The target is a response regulator from Cyanophyceae.

Target sequence: MKENCNLQCCLKHPIVLAVDDDEDNLELLTQLLQFVECSFITAEDGETAINLAQQYHPDMILLDMMLPGISGVEVVKSLQKNPRTKDIPIVAVTAITRAECQQRFLEGGCLECVTKPYSIDELENLIRYYLSSKN

Starting binder sequence: QPVRFSEDDREEMRRLLRWIVENRSSKQARRRFRELTARFYEERGLIGPRARARRLRRLLRRAARAQ

Structure prediction before any mutation:
């Protein structure tokens, strides 16, 4: 049981899915998430991110828009087409301006953009905002 | 259950996070950040988020194979 502590034991809501192909960026994000009252899971590519979102229904997604393979844009489109994931808030972390990010993602109210470099305090506040609105 | 940290612990980690964001282009700084965070958890007898992420990936692989 403990070795097979199922994902239900270890993975309690609220859940944040962090997606970034750079290990150092994921390390930073997981350190930040450590101080928020949440569970978190990570993905290093878009396909994995889509699968985890469909399987575990995170309460929000932190998504790097510059992914190898399928792009962050394709990830957002895929999640928004699926009724099981379309309502999950996605915070896009990106090098482009917020206005350009919003222009590229016209669907739903579930996408927000954060421009690099970001303030740690501002990102933490954003995460807490979306997690508190879940229930 | 979330890991509980003292206020001093939280402030120490936040200081490290602010520092690495300002120095993210430096490979030396990135390596130092990983070393400092690993020490932070080891000194407190805790499992860091990197180790937890690795454990979770193992669980996810096992769950996928069981399907």
């Amino acid at each position: 049981m403990k070795e097979n502590c199922n994902l239900q034991c270890c993975l309690k809501h609220p859940i944040v899915l962090a997606v970034d192909d750079d290990e150092d960026n994921l390390e930073l994000l997981t350190q930040l998430l450590q101080f928020v009252e949440c569970s978190f899971i990570t993905a290093e590519d878009g396909e994995t991110a889509i699968n985890l979102a469909q399987q575990y229904h995170p309460d929000m997604i932190l998504l790097d828009m510059m992914l190898p393979g399928i792009s962050g844009v394709e990830v957002v489109k895929s999640l928004q087409k699926n009724p099981r994931t379309k309502d999950i808030p996605i915070v896009a972390v990106t090098a482009i301006t917020r206005a350009e990010c919003q222009q590229r993602f016209l669907e739903g109210g579930c996408l927000e953009c954060v421009t690099k470099p970001y303030s740690i305090d501002e990102l933490e506040n954003l995460i807490r905002y979306y997690l508190s609105s879940k229930n | 259950q979330p890991v509980r940290f003292s206020e001093d612990d939280r402030e120490e980690m936040r200081r490290l996070l602010r520092w690495i964001v300002e120095n993210r282009s430096s490979k030396q700084a990135r390596r130092r950040f990983r070393e400092l965070t690993a020490r932070f958890y080891e000194e407190r007898g805790l499992i860091g988020p990197r180790a937890r992420a690795r454990r979770l990936r193992r669980l996810l692989r096992r769950a996928a194979r069981a399907q």

All structures and effects on binding described here are computed predictions, not laboratory measurements.

The first variant combines Thr37Ala and Arg55Tyr in the binder, and its predicted binding is much weaker than that of the baseline, the best design so far (here, the starting one). Binder Thr37 rests against target Gln31, whereas Arg55 has no lasting contact. Alanine gives up both bulk and a hydroxyl group, but the variant cannot be placed reliably on the target, and neither substitution can be singled out.

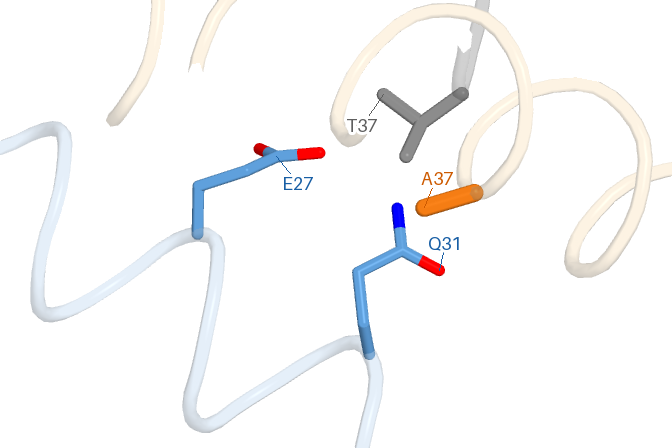
Thr37Ala near target Glu27 and Gln31, overlaid on the baseline pose, with the old side chain gray, the new one orange and target residues blue. Here and below, any dashes link polar atoms that lie close in one sampled model; only those that persist from model to model count as bonds in the text.

Arg34Asp together with Pro49Ser is strongly disfavored by the calculation. In the baseline, binder Arg34 forms a salt bridge with target Asp24, and Pro49 sits against target Thr30, Gln31 and Phe40. No dependable pose emerges, but an acid facing an acid and the loss of the proline ring are both plausible costs.

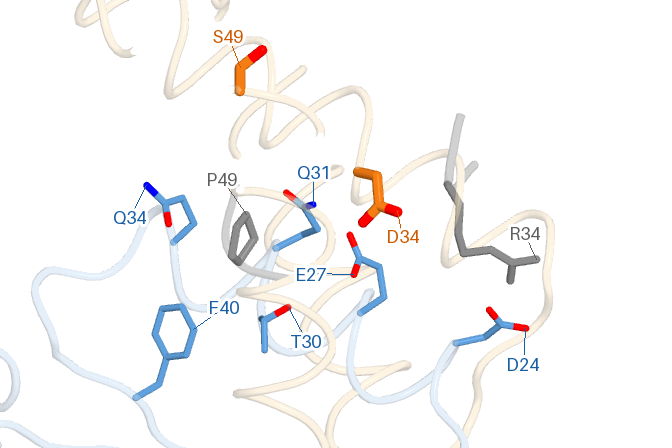
Pro49Ser and Arg34Asp on the baseline pose, with target Asp24, Glu27, Thr30, Gln31, Gln34 and Phe40.

With Thr37Asn and Leu59Phe, predicted binding is weaker. The first alters the binder's contact with target Gln31, and the second enlarges a residue that only grazes target Glu3, Cys5 and Leu7. The variant's placement is too uncertain to show which matters.

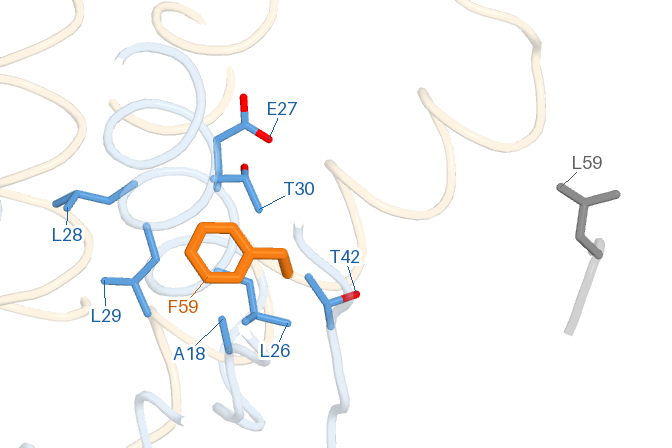
Leu59Phe on the baseline pose, with target residues including Leu26, Glu27, Thr30 and Thr42.

Arg30Asn with Leu59Ile leaves predicted binding essentially unchanged. Binder Asn30 still touches target Asp24 but loses the salt bridge, while binder Arg24 gains contacts with target Asp24 and Asn25. Ile59 makes no regular contact. The lost bridge appears dispensable or compensated, and the starting design remains the baseline.

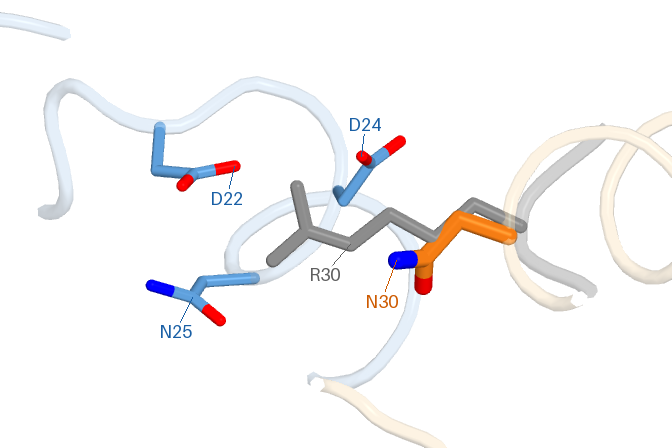
Arg30Asn with target Asp22, Asp24 and Asn25.

The calculation favors Leu56Ile combined with Ala64Glu. Binder position 56, in the third helix, trades contact with target Ile41 for Cys10 and Leu11, and Glu64 brushes target Gln55, where alanine had no stable contact. Binder Tyr41 also reaches target Gln34. A better hydrophobic fit of the β-branched isoleucine may contribute, although the two effects cannot be separated. Both substitutions enter the baseline.

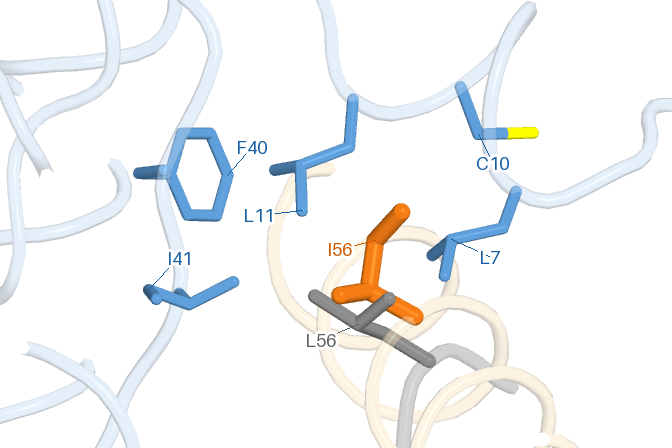
Leu56Ile with target Leu7, Cys10, Leu11, Phe40 and Ile41.

Leu60Ala alone weakens predicted binding. Binder Leu60 lies against target Leu7 and Tyr56, whereas alanine retains only a faint contact with Leu7. This hydrophobic patch appears to need a side chain long enough to cover it.

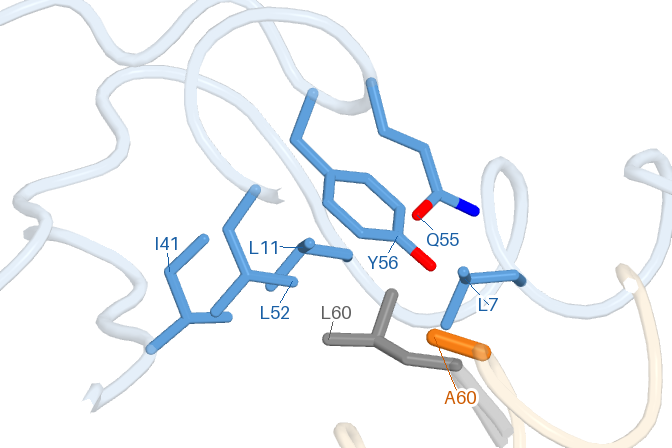
Leu60Ala with target Leu7, Leu11, Ile41, Leu52, Gln55 and Tyr56.

For the single substitution Pro49Leu, predicted binding is far weaker. Binder Pro49, at the start of the third helix, nestles among target Thr30, Gln31, Gln34 and Phe40, and the leucine variant finds no reliable pose. Since leucine is also nonpolar, the compact shape or backbone rigidity of proline is probably what counts.

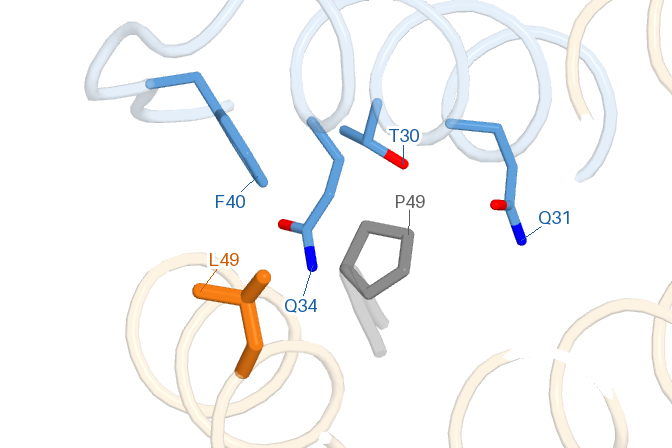
Pro49Leu on the baseline pose, with target Thr30, Gln31, Gln34 and Phe40.

The pair Arg52Asn and Ile56Phe is disfavored by the calculation. Binder Arg52 hydrogen-bonds to target Gln34 and the Cys38 backbone and leans on Phe40, while Asn52 only skims Gln34. Binder Phe56 keeps target Leu11 and exchanges Cys10 for Ile41 and Tyr56. Either the lost hydrogen bonds or the bulkier ring could be responsible.

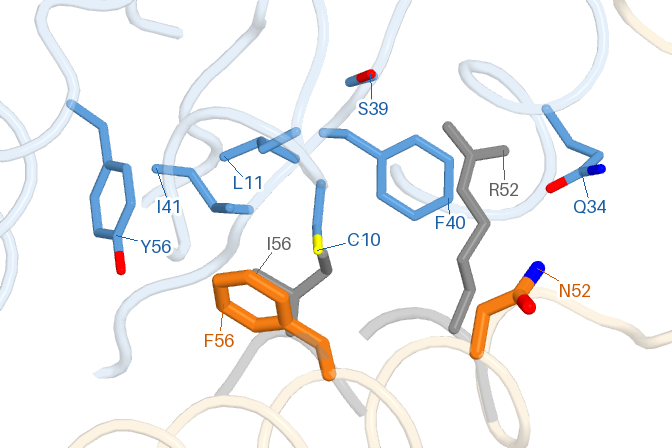
Ile56Phe and Arg52Asn with target residues including Leu11, Gln34, Phe40, Ile41 and Tyr56.

Ala53Glu gives stronger predicted binding. In the binder's third helix, alanine hardly reaches target Phe40, but glutamate extends along the strand formed by Phe40, Ile41 and Thr42 and hydrogen-bonds to both the backbone and side chain of Thr42. Binder Arg50 also gains a hydrogen bond to that threonine. The gain probably comes from a carboxylate long enough to meet these donors, and Glu53 joins the baseline.

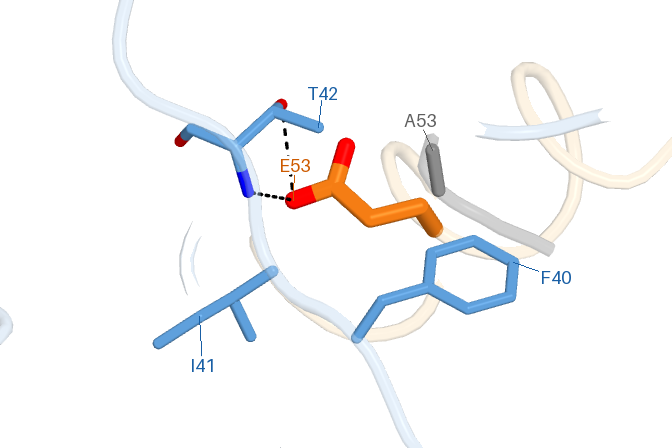
Ala53Glu with target Phe40, Ile41 and Thr42.

Combining Arg18His with Thr37Val makes predicted binding much weaker. Binder Arg18 touches target Ile120 and forms a salt bridge with Asp121, which the shorter, mostly neutral histidine is unlikely to preserve. Valine keeps threonine's shape beside target Gln31 but lacks its hydroxyl. Without a trustworthy pose, both explanations remain tentative.

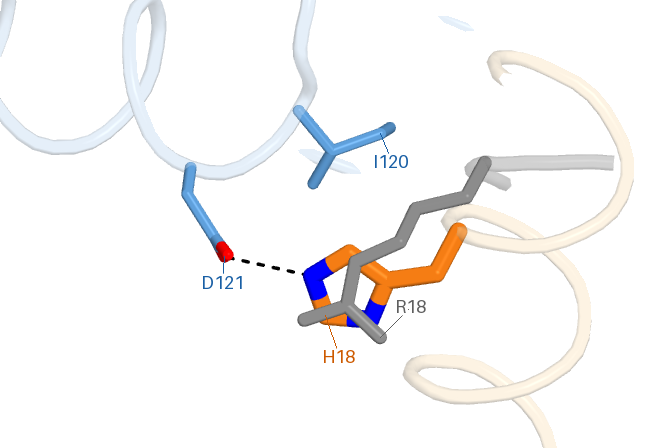
Arg18His with target Ile120 and Asp121.

Arg18Tyr with Pro49Leu is heavily disfavored by the calculation, and the complex is poorly defined. Tyrosine removes the binder's charge opposite target Asp121, and leucine replaces the ring that meets target Thr30, Gln31 and Phe40. Because Pro49Leu alone is already very costly, little can be concluded about Tyr18.

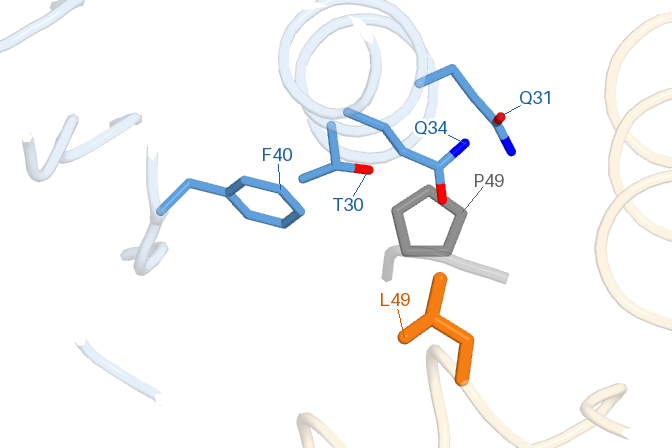
Pro49Leu overlaid on the baseline pose, with target Thr30, Gln31, Gln34 and Phe40.

Predicted binding is far weaker with Leu17Ile and Thr37Tyr. Binder Leu17, in the first helix, fits against target Gln31, Leu32 and Ile120, and Thr37 meets the same glutamine. Altered branching or a large aromatic ring could crowd this region, but the variant has no settled pose in which to check.

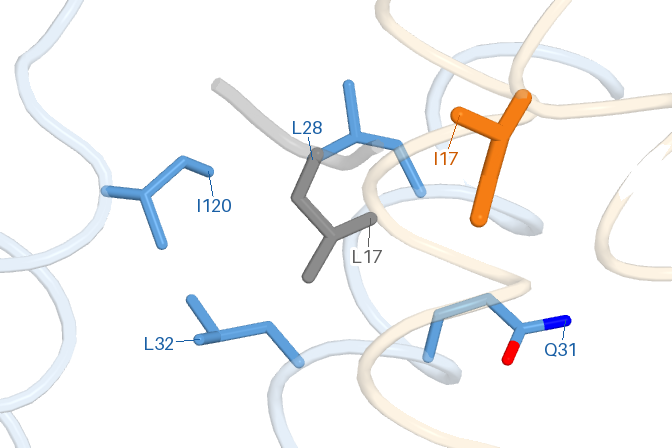
Leu17Ile on the baseline pose, with target Leu28, Gln31, Leu32 and Ile120.

The calculation strongly disfavors Leu17Phe paired with Arg50Tyr. Binder Phe17 keeps the leucine's contacts and adds target Leu28 and Phe35. Binder Tyr50, however, loses all that arginine provided: salt bridges to target Glu23 and Glu44, a hydrogen bond to Thr42, and packing against Leu26, Glu27 and Thr30. Removing a positive charge from this acidic surface is a likely cost, though Phe17 may also fit poorly despite its wider reach.

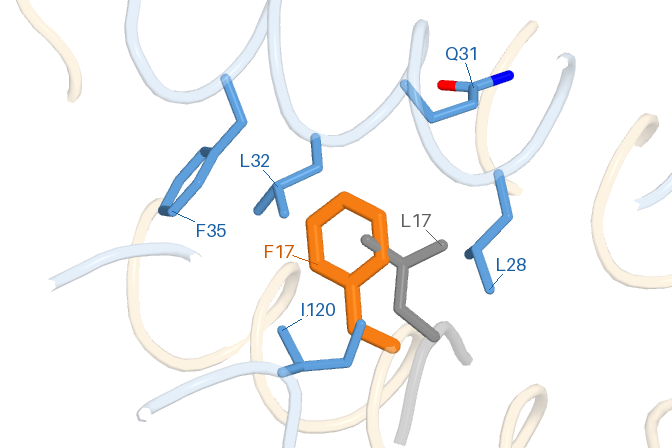
Leu17Phe with target Leu28, Gln31, Leu32, Phe35 and Ile120.

Pro49Leu with Glu64Thr yields much weaker predicted binding. The binder shifts, and its Leu49 touches only target Gln34 rather than Thr30, Gln31 and Phe40. Binder Thr64 lies against target Thr48, without the hydrogen bonds that Glu64 makes to Gln55 and Tyr56 in the current baseline. The result agrees with Pro49Leu alone, leaving the share of Glu64Thr unknown.

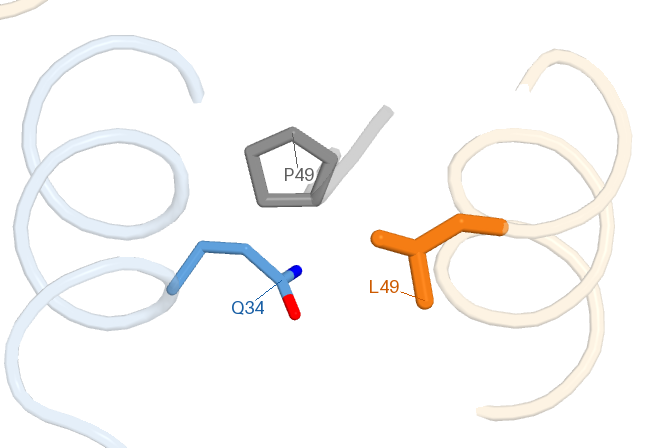
Pro49Leu with target Gln34, with the baseline binder overlaid on the variant's pose.

Arg10Leu plus Glu53Leu is disfavored by the calculation. Binder Leu10 stays against target Phe35 and removes a positive charge near Arg128, but loses the hydrogen bond to the Phe35 backbone. Binder Leu53 touches target Leu26 and Thr42 without glutamate's hydrogen bonds. Nonpolar contact seems not to replace the polar anchoring at one or both sites.

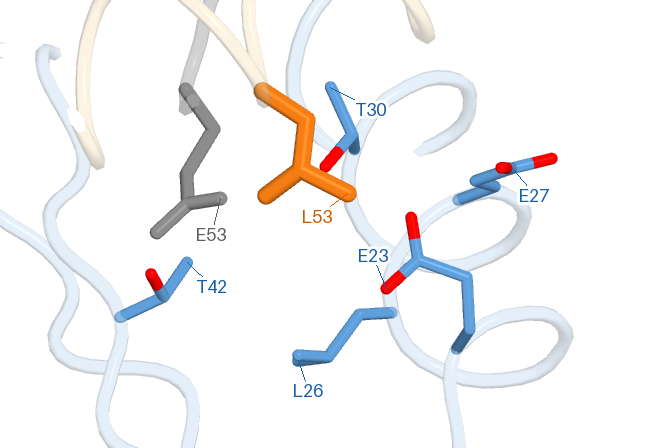
Glu53Leu with target Glu23, Leu26, Glu27, Thr30 and Thr42, with the baseline binder overlaid on the variant's pose.

With Ile20Val and Leu60Gly, predicted binding is weaker. Binder Val20 preserves the contact with target Leu28, whereas Gly60 leaves target Leu7, Leu11 and Tyr56 behind. Glycine can also destabilize a helix. Given the result for Leu60Ala, position 60 is the likelier cause.

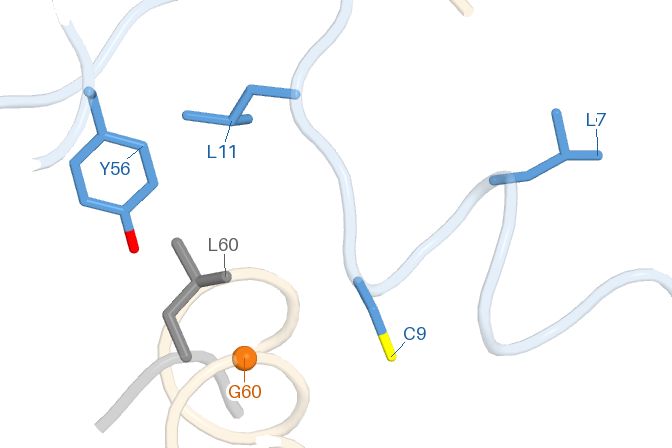
Leu60Gly with target Leu7, Cys9, Leu11 and Tyr56.

Arg24Gln with Arg52Asn makes predicted binding much stronger. In the loop after the binder's first helix, Gln24 keeps the hydrogen bond to target Asn25 while removing a positive charge near target Lys116. Binder Arg52 has no persistent contact in this baseline, and Asn52 now hydrogen-bonds to target Gln34. The binder's N-terminus also engages, with Pro2 against target His13 and Glu37, and Val3 against Gln34. Reduced repulsion and the new bond may both help. Arg52Asn was earlier part of a disfavored pair, so its value may depend on context. Both substitutions are carried into the baseline.

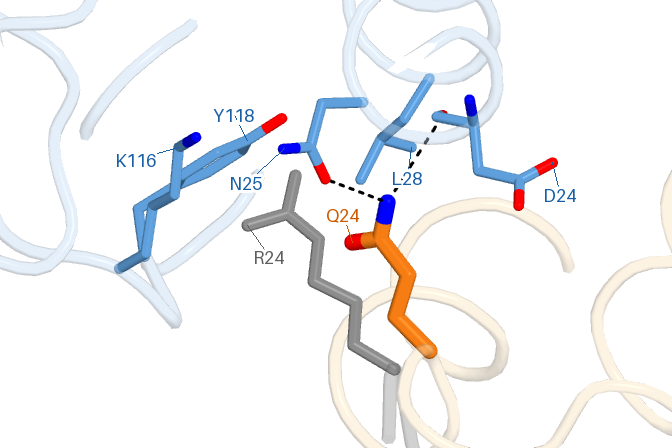
Arg24Gln with target Asp24, Asn25, Leu28, Lys116 and Tyr118.

On its own, Thr37Met is strongly disfavored by the calculation. Binder Thr37 both touches and hydrogen-bonds to target Gln31 in this baseline, and methionine keeps only the touch. Binder Pro2 also loses target His13, and Phe5 loses Gln34 and Phe35. Together with the paired variants containing alanine, asparagine, valine or tyrosine here, this suggests that threonine's size and hydroxyl placement both matter.

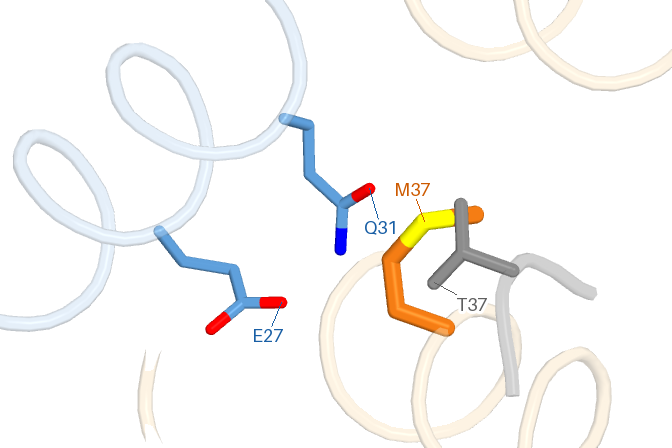
Thr37Met with target Glu27 and Gln31.

Phe33Asn with Leu60Trp leads to far weaker predicted binding. Binder Asn33 gives up the phenylalanine's contact with target Gln31, while Trp60 retains target Leu11 and Tyr56 and adds Cys10. The binder changes position, and its Pro2 and Phe5 lose contacts with target Glu37. The missing ring at 33, excess bulk at 60, or both may displace it.

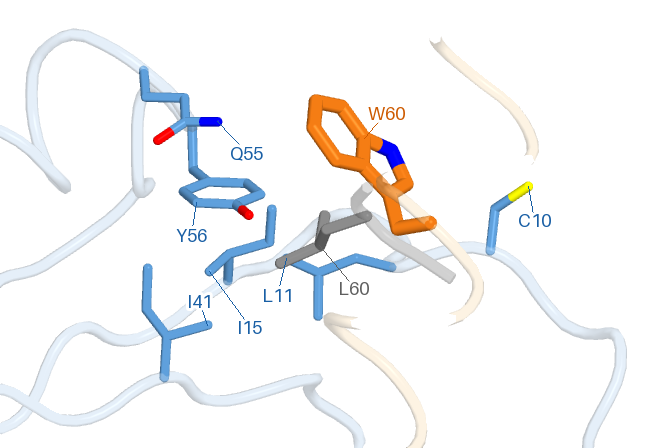
Leu60Trp with target Cys10, Leu11, Ile15, Ile41, Gln55 and Tyr56.

The best design overall carries Arg24Gln, Arg52Asn, Ala53Glu, Leu56Ile and Ala64Glu. Its interface is modelled with confidence, and its predicted binding is much stronger than that of the starting design.

Final binder sequence: QPVRFSEDDREEMRRLLRWIVENQSSKQARRRFRELTARFYEERGLIGPRANERRIRRLLRRAERAQ

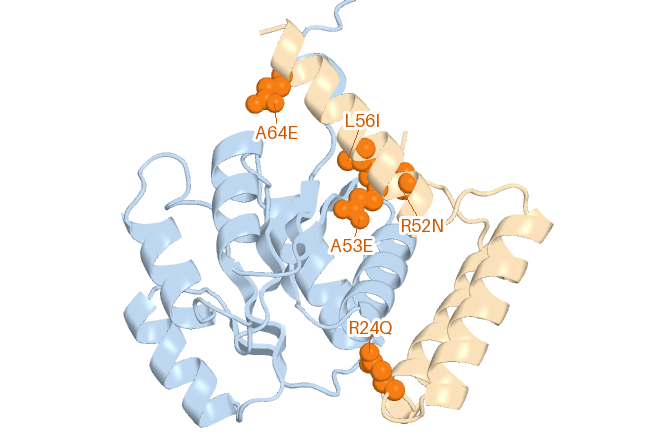
The whole final complex, with the target pale blue, the binder pale orange and side chains that differ from the start as orange spheres.

The predictions favor a binder that fits closely around the target helix bearing Gln31, Gln34 and Phe35. The clearest preferences, each supported by a single substitution, are for binder Thr37, with its hydroxyl at target Gln31; a compact Pro49 beside target Thr30 and Phe40; Glu53, hydrogen-bonded to target Thr42; and a medium-sized hydrophobic Leu60 on the patch formed by target Leu7, Leu11 and Tyr56.

Evidence from paired substitutions is less direct. It supports keeping binder Leu17 against target Leu32 and Ile120, Phe33 against Gln31, and an aliphatic Ile56 in the third helix. It also supports arginines at binder positions 18, 34 and 50, facing target Asp121, Asp24 and Glu23 respectively, and at position 10, bonded to the target Phe35 backbone. The favored designs place neutral amides at binder positions 24 and 52, bonded to target Asn25 and Gln34, and Glu64 at target Gln55. The predictions argue against replacing binder Thr37 or Pro49, shrinking Leu60, stripping charge from opposite the target's acidic patches, or placing positive charge near target Lys116. No variant that introduces a large aromatic residue is favored, even when the ring reaches more of the target.